Side-chain substitutions in a nanobody designed against a Campylobacter ABM domain-containing protein

The target is an ABM domain-containing protein from an unclassified Campylobacter, modelled with the sequence: MNEQISIVVITKPVNSDIKVVKEVIEKAVNSAFNEAGTLMYEWSINGDELHVIERYKDKEAVLAHIKNLASLVEELPKLGVTSKFYIYGEVGDEVKKLLEPRGAVFMSKIGGFIK

The starting nanobody (VHH), numbered sequentially along the chain like the target, is: QVQLQESGGGLVQAGGSLRLSCAASGSIRDFNLMDWDRQAPGKQRELVATITSDGSTRYADSVKGRFTISRDNAKNTVYLQMNSLKPEDTAVYYCNALGDYNPNYLKSYWGQGTQVTVSS

This is the structural model for those sequences.
């Protein structure tokens, strides 16, 4: 059974200087790099769409990332306003309760694979 | 600002028991969840036990049946009862609380850790 979780977050920057956005992203990337269960954490931008694409070993890794990112809470608003928030895989009830009020959409897998 | 302080660690013989406490400087009833993590020398930090605001609990496979997480809202304290301790349980144990910062963001609070050493 594949236990990996993927997350896509799309943010619309709100009048933010790109230098400020890059500085916050650097802090988030450094924090995520030290998380053993965080397999991919990539930020990309096109115009006013800021994307992060994330992959986690399992649901425990997702919770670990949430706890670590929550330590950066005063920096995160500088990135803008989240417009799309998609969760792929079974994150468990704890993570669902944390993320659903924040607009997370939990996607059901209907095909595919991860090597 | 809420602060967390762990206590109750120490040296214990294999097969023994310890009870860890995590005292909060404010109300714990409003956190989404609280948990205990541990980190052994040369190892990554791992989740040990979680308790949610509605009282649901979850445990790492390695401690199921031996450890119990609980909370006392009146004392603003979360406990970890550790029974049938093994040398493999030797680690620094950390308390964590995860709460709402505002409608959009979560905030994480960590204790400083307490050492548990289990001798054979």
């Amino acid at each position: 059974m594949n236990e990996q979780i993927s997350i896509v977050v799309i943010t619309k920057p709100v009048n933010s200087d790109i230098k400020v956005v890059k500085e916050v992203i650097e802090k988030a990337v450094n924090s995520a790099f030290n998380e053993a269960g965080t397999l991919m954490y990539e930020w990309s931008i096109n115009g006013d769409e800021l994307h992060v694409i994330e992959r986690y070993k399992d649901k425990e890794a997702v919770l670990a990332h949430i706890k670590n990112l929550a330590s950066l809470v005063e920096e995160l608003p500088k990135l803008g306003v989240t417009s799309k928030f998609y969760i792929y895989g079974e994150v468990g009830d704890e993570v669902k309760k944390l993320l659903e009020p924040r607009g997370a959409v939990f996607m059901s897998k209907i095909g595919g694979f991860i090597k | 600002q809420v602060q967390l302080q762990e206590s109750g660690g120490g040296l214990v013989q294999a097969g023994g028991s310890l009870r860890l406490s995590c005292a909060a400087s404010g109300s714990i009833r409003d956190f989404n969840l609280m948990d205990w993590d541990r980190q052994a020398p040369g190892k990554q930090r791992e989740l040990v036990a979680t308790i949610t605001s509605d009282g649901s609990t979850r445990y790492a496979d390695s401690v199921k049946g031996r450890f119990t997480i609980s909370r006392d809202n009146a004392k603003n304290t979360v406990y970890l009862q550790m029974n049938s301790l093994k040398p493999e349980d030797t680690a620094v144990y950390y308390c964590n609380a995860l709460g709402d910062y505002n409608p959009n963001y979560l905030k994480s609070y960590w204790g400083q850790g307490t050492q548990v050493t289990v001798s054979s």

Every effect on binding described here, like every structure, is predicted by computation rather than measured.

The first mutant changes N to R at position 96 and S to A at position 108, both in the binder's CDR3. N96 rests against target K67, while S108 touches target K67 and A70 and hydrogen bonds to their backbones. Predicted binding is far weaker than for the starting design, which remains the current lead. No reliable pose emerges. An arginine beside K67 could cause charge repulsion, but its effect cannot be separated from the loss of the serine hydroxyl.

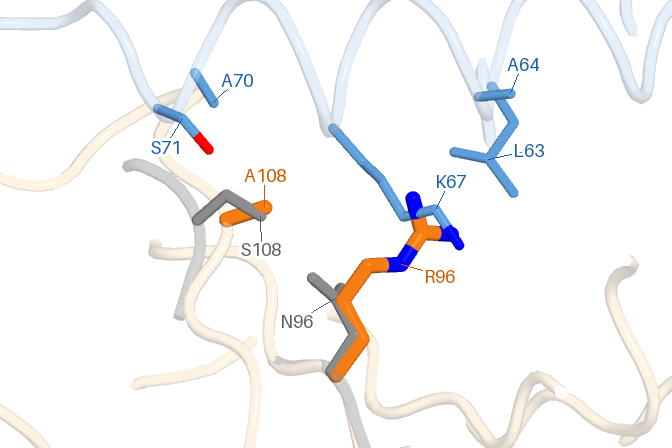
N to R at position 96 and S to A at position 108 are overlaid on the earlier pose near target K67, A70 and S71, with old side chains gray, new ones orange and target residues blue. Throughout, dashed lines are the polar contacts of just the one model drawn; some don't hold up in repeat predictions, and the text doesn't count them.

The next mutant changes N to M at position 96, again next to target K67. It scores above the starting design and becomes the current lead. M96 still lies against K67, and binder S108 gains hydrogen bonds to the backbone and side chain of target S71. A flexible, uncharged methionine plausibly suits the hydrocarbon stem of the lysine.

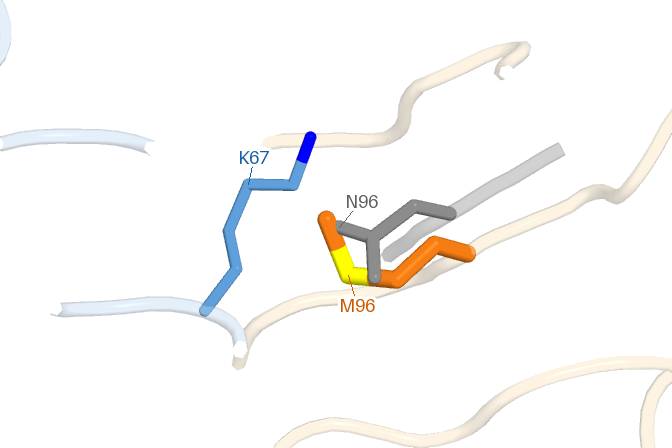
N to M at position 96 is shown beside target K67.

With M96 in place, a mutant changes S to Q at position 108, where the serine touches target A70 and hydrogen bonds with K67, A70 and S71. The substitution is predicted to be deleterious. Q108 keeps the bond to the K67 backbone but only leans against A70 and S71. Contacts around K67 also rearrange: binder L33, T50 and L98 engage it, while the D37 salt bridge and the W110 contact disappear. Glutamine may be too long to reproduce the close hydrogen bonding of serine along this helix.

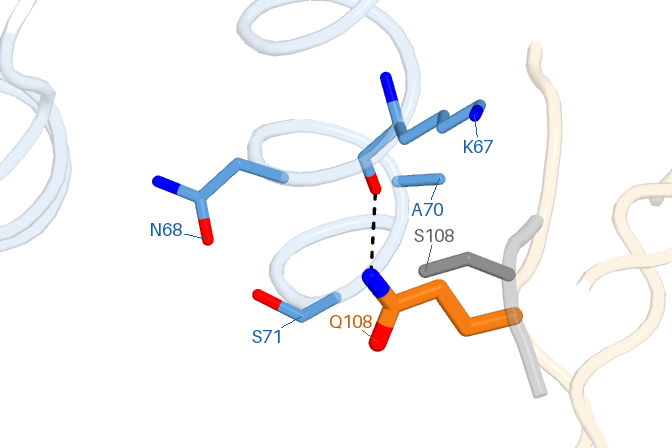
S to Q at position 108 is shown with target K67, N68, A70 and S71.

Another CDR3 mutant combines Y to W at position 101 with L to D at position 106. Y101 contacts target V73, and L106 lies against target L98 and R102. The pair scores far below the current lead, and the model cannot place the mutant with confidence. Burying a carboxylate beside a leucine is probably costly, although the larger ring at position 101 could also be responsible.

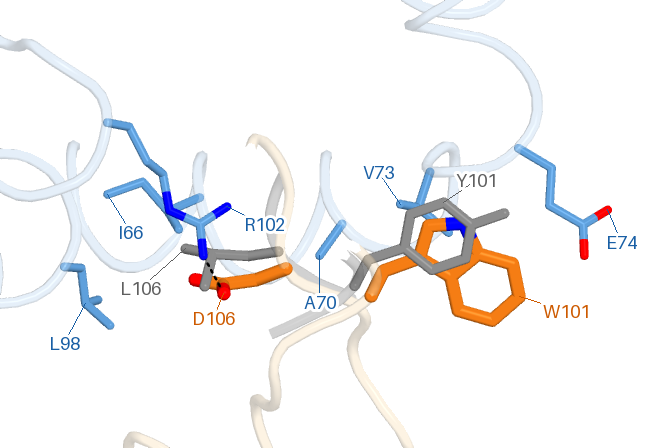
Y to W at position 101 and L to D at position 106 are shown with target V73, L98 and R102.

Neighbouring CDR3 residues change next, K to V at position 107 and S to V at position 108. K107 touches target V73 and forms a salt bridge with E74, while S108 hydrogen bonds along the target helix from K67 to S71. Predicted binding is stronger, and both valines join M96 in the current lead. V107 keeps the V73 contact and V108 sits against A70 and S71, without the former polar bonds. Elsewhere, binder L33, T52 and R58 gain packing against target K67, E94 and E60, respectively, while binder D37 and W110 let go of K67. Compact nonpolar side chains may suit this surface, but neither valine can be credited alone.

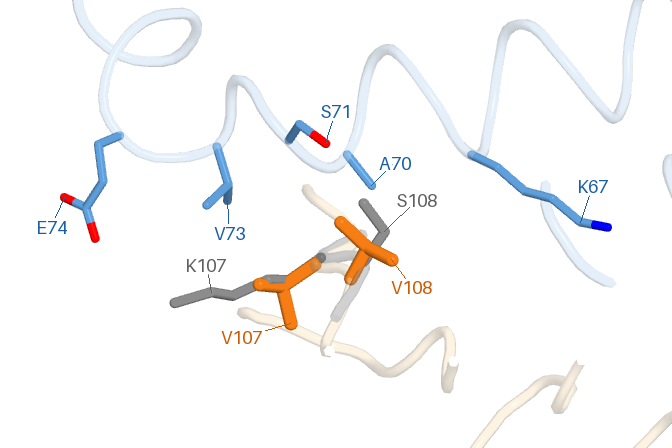
K to V at position 107 and S to V at position 108 are shown with target A70, S71, V73 and E74.

The following mutant changes L to R at position 106 and V to L at position 108. In the current lead, L106 touches target R102, and V108 touches target A70 and S71. By the score, the mutant is greatly inferior. There is no dependable pose to inspect, so repulsion between the new arginine and R102, or crowding of the helix by leucine, remains conjecture.

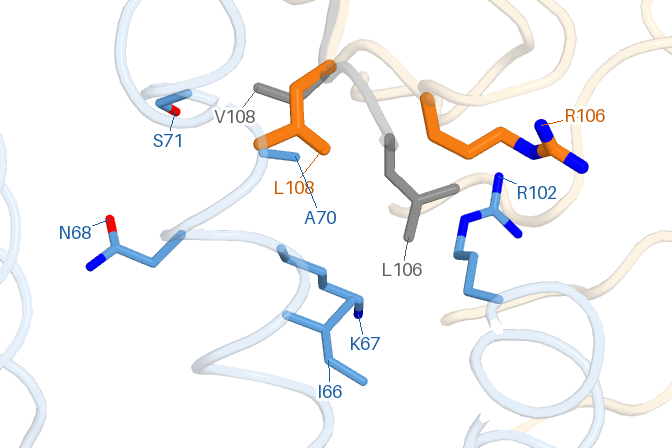
L to R at position 106 and V to L at position 108 are overlaid on the earlier pose near target A70, S71 and R102.

In CDR1, a single substitution of L to F at position 33 replaces a side chain that rests on target K67. Predicted binding is much weaker. F33 reaches target L63 as well as K67, so the contacts do not explain the loss. The rigid ring may simply fit this space less well than leucine.

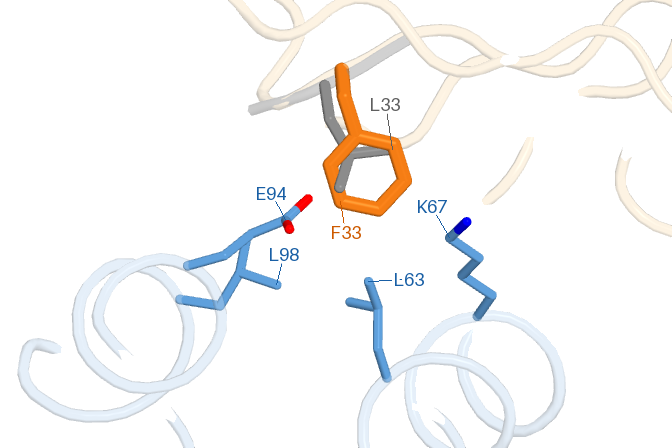
L to F at position 33 is shown among target L63, K67, E94 and L98.

A further mutant changes D to T at position 100 and L to N at position 106. Both original CDR3 residues engage target R102, D100 through a salt bridge and L106 through packing. The combination is predicted to be strongly deleterious. T100 makes no lasting contact with the target, while N106 hydrogen bonds to R102. That bond is probably a poor exchange for a charge pair and a nonpolar contact.

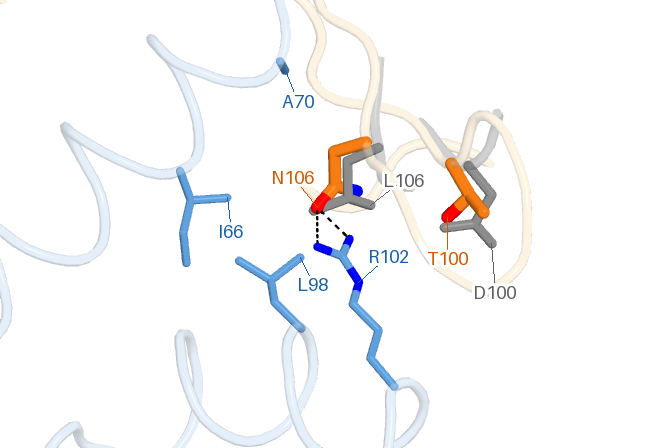
D to T at position 100 and L to N at position 106 are shown with target L98 and R102.

The next pairing is D to Y at position 54, in CDR2, with V to G at position 108. D54 forms a salt bridge with target K97, and V108 covers target A70 and S71. This mutant scores far below the current lead. Y54 lies against K97 without the charge pairing, and G108 makes only a backbone hydrogen bond with A70. The binder also shifts, so that its W110 meets target K67 while its L33 and T52 lose their contacts. Either the missing salt bridge or the flexibility of glycine could unsettle the pose.

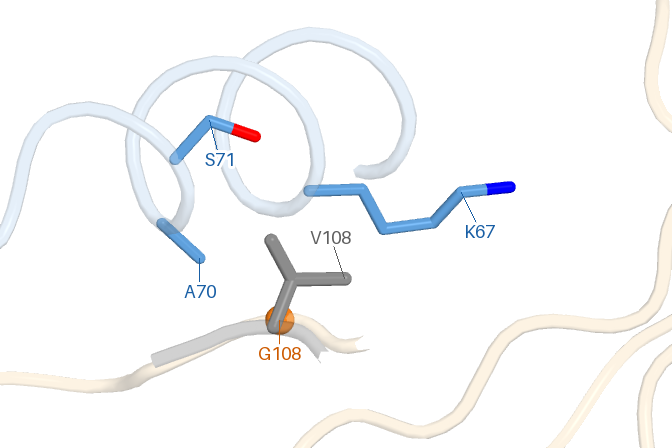
V to G at position 108 is shown with target K67, A70 and S71.

Within CDR3, a mutant changes P to L at position 103 and Y to W at position 105. P103 only grazes target R102, whereas Y105 sits on target L76 and P77. Predicted binding is weaker. The new residues make the same contacts as the old, leaving the cause unclear, although losing proline could make the loop less rigid.

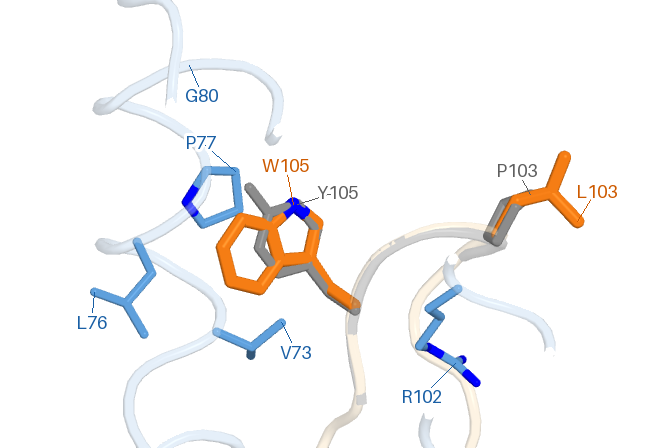
P to L at position 103 and Y to W at position 105 are shown with target L76, P77 and R102.

The same stretch then receives N to T at position 104 and Y to D at position 105. N104 has marginal contact with target R102, beside the tyrosine that covers target L76 and P77. The result is far inferior by the score. T104 gains a backbone hydrogen bond to R102, but D105 scarcely reaches target V73, P77 and R102. A short, charged side chain is probably a poor replacement for an aromatic ring on this nonpolar patch.

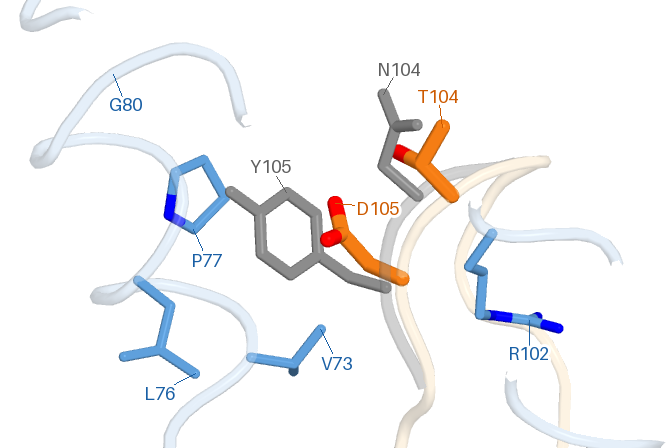
N to T at position 104 and Y to D at position 105 are shown with target V73, L76, P77 and R102.

Another mutant changes P to Y at position 103, at the fringe of target R102, and Y to M at position 105, over target L76 and P77. It scores below the current lead. Y103 merely brushes target P101 and R102, while M105 contacts V73, L76 and P77 and makes a backbone hydrogen bond to R102. Binder R58 loses its packing against target E60. Since the patch stays covered, the local contacts offer little explanation, and the loss of either the proline or the tyrosine ring may matter.

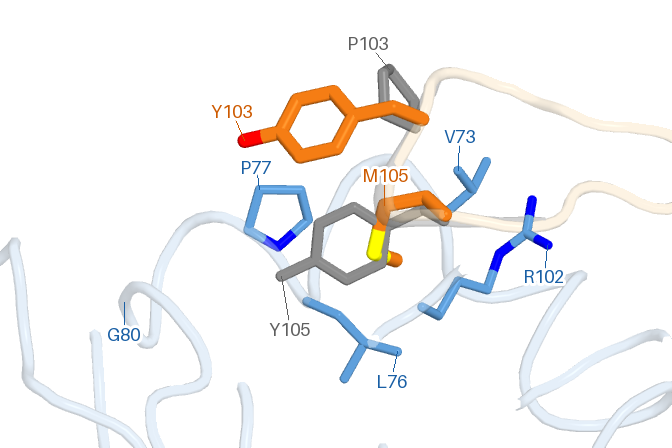
P to Y at position 103 and Y to M at position 105 are shown with target V73, L76, P77 and R102.

The next mutant couples R to G at position 58, in CDR2, with V to I at position 107. R58 lies against target E60 and forms a salt bridge with it, and V107 touches target V73. Together the substitutions are predicted to be deleterious. I107 preserves the V73 contact, whereas G58 has no persistent partner. The lost charge pair is the likelier cause, though it is not tested separately.

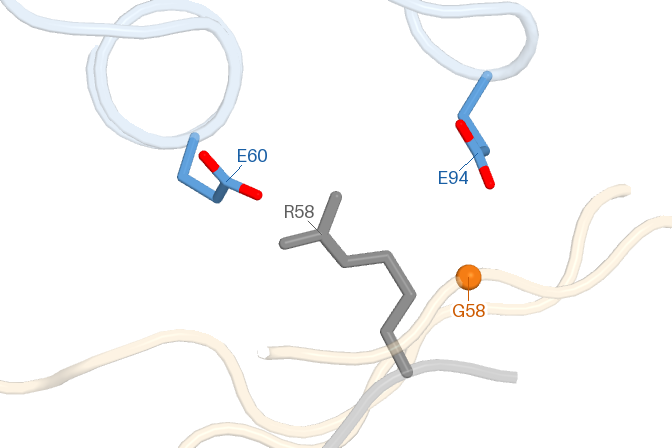
R to G at position 58 is shown with target E60 and E94.

A mutant spanning CDR1 and CDR3 changes N to H at position 32 and V to S at position 108. N32 contacts target L98, and V108 contacts target A70 and S71. It is superior by the score and becomes the current lead, retaining M96 and V107. H32 stays against L98, and the restored serine hydrogen bonds to the backbones of K67, A70 and S71. Binder D35 gains packing against target K67, and framework Q44 engages target N34 and A36, while the binder's D54 salt bridge and the packing of its T52 and R58 are lost. The gain may come from the renewed hydrogen bonds or from the broader histidine ring. It also raises the possibility that the earlier pair of valines owed its advantage to position 107.

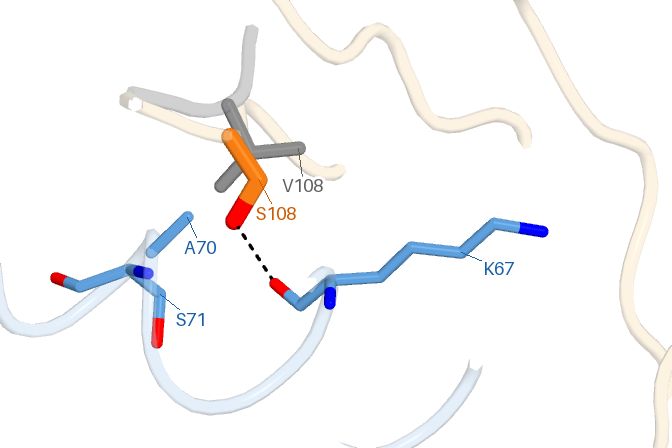
V to S at position 108 is shown with target K67, A70 and S71.

On this background, a mutant changes L to F at position 33 and R to L at position 58. L33 touches target K67, and R58 forms salt bridges with target E60 and E94, although it also lies near the like charge of K67. Predicted binding is far weaker. F33 again contacts L63 and K67, L58 finds no stable partner, and the binder residues around K67 rearrange. Phenylalanine has already scored poorly alone, and removing the salt bridges probably adds to the cost.

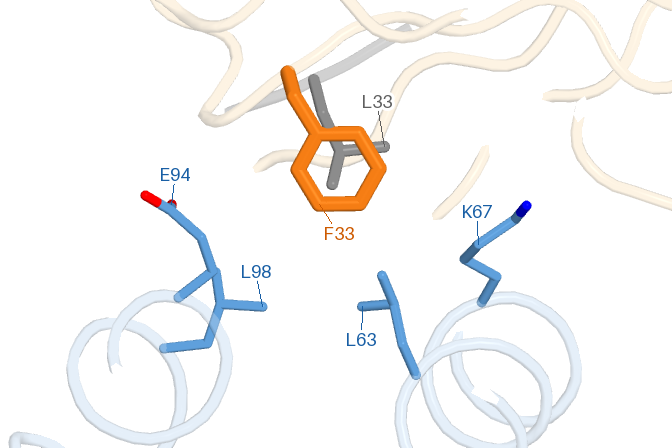
L to F at position 33 is shown with target L63, K67, E94 and L98.

Back in CDR3, a mutant changes N to A at position 102 and L to I at position 106. Binder N102 lightly touches target R102, and L106 rests on target L98 and R102. It scores far below the current lead. A102 has no sustained contact, while I106 keeps the partners of the leucine. At target K67, binder D37 and W110 gain contacts as L33 and D35 lose packing. These changes do not clearly explain so large a loss, and the shape of the loop may depend on the asparagine or on where the side chain at position 106 branches.

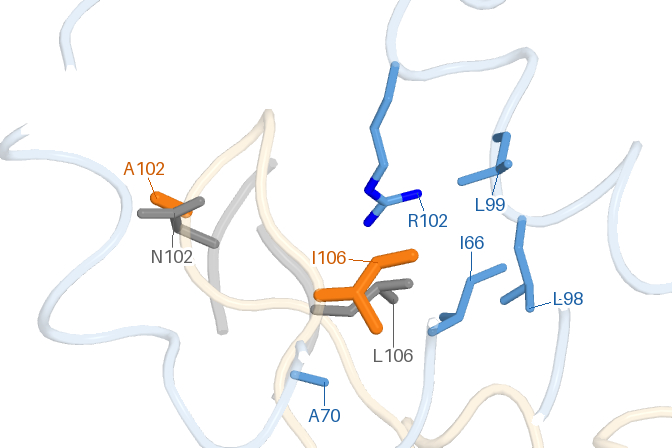
N to A at position 102 and L to I at position 106 are shown with target L98, L99 and R102.

The best design overall carries N to H at position 32, N to M at position 96 and K to V at position 107, with the original serine at position 108. It scores far above the starting design, and its interface is predicted with confidence.

Its sequence is: QVQLQESGGGLVQAGGSLRLSCAASGSIRDFHLMDWDRQAPGKQRELVATITSDGSTRYADSVKGRFTISRDNAKNTVYLQMNSLKPEDTAVYYCMALGDYNPNYLVSYWGQGTQVTVSS

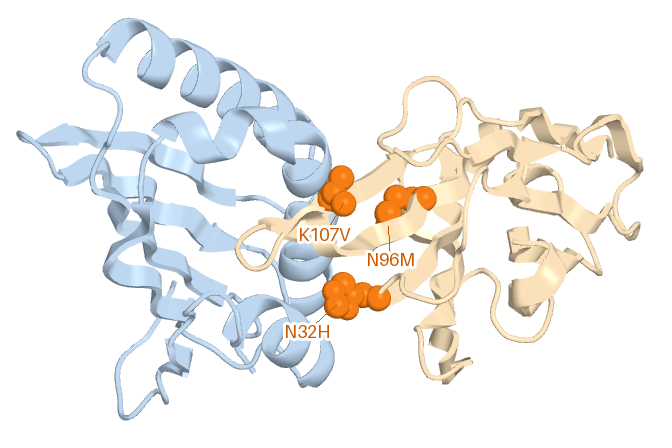
The whole final complex is shown with the target pale blue, the binder pale orange and the side chains that differ from the start as orange spheres.

Taken together, the predictions favor a binder that surrounds the stem of target K67 with nonaromatic, nonpolar side chains, here L33, M96 and L98, while D35 pairs with its charge. Along the same helix, they favor a small residue at binder position 108. Serine hydrogen bonds to the target backbone and valine is tolerated alongside V107, whereas glutamine scores lower. The nonpolar patch of target V73, L76 and P77 is best covered by binder Y101, Y105 and V107, and target L98 by binder H32 and L106. Complementary charges complete the modelled interface, with binder R58 facing target E60 and E94 and binder D100 facing target R102.

The predictions argue most directly against phenylalanine at binder position 33 and glutamine at position 108. With less certainty, because the evidence comes from paired substitutions, they also disfavor arginine at position 96, removal of the charges at positions 54, 58 and 100, and replacement of P103, Y105 or L106, even where the new side chain keeps the same contacts.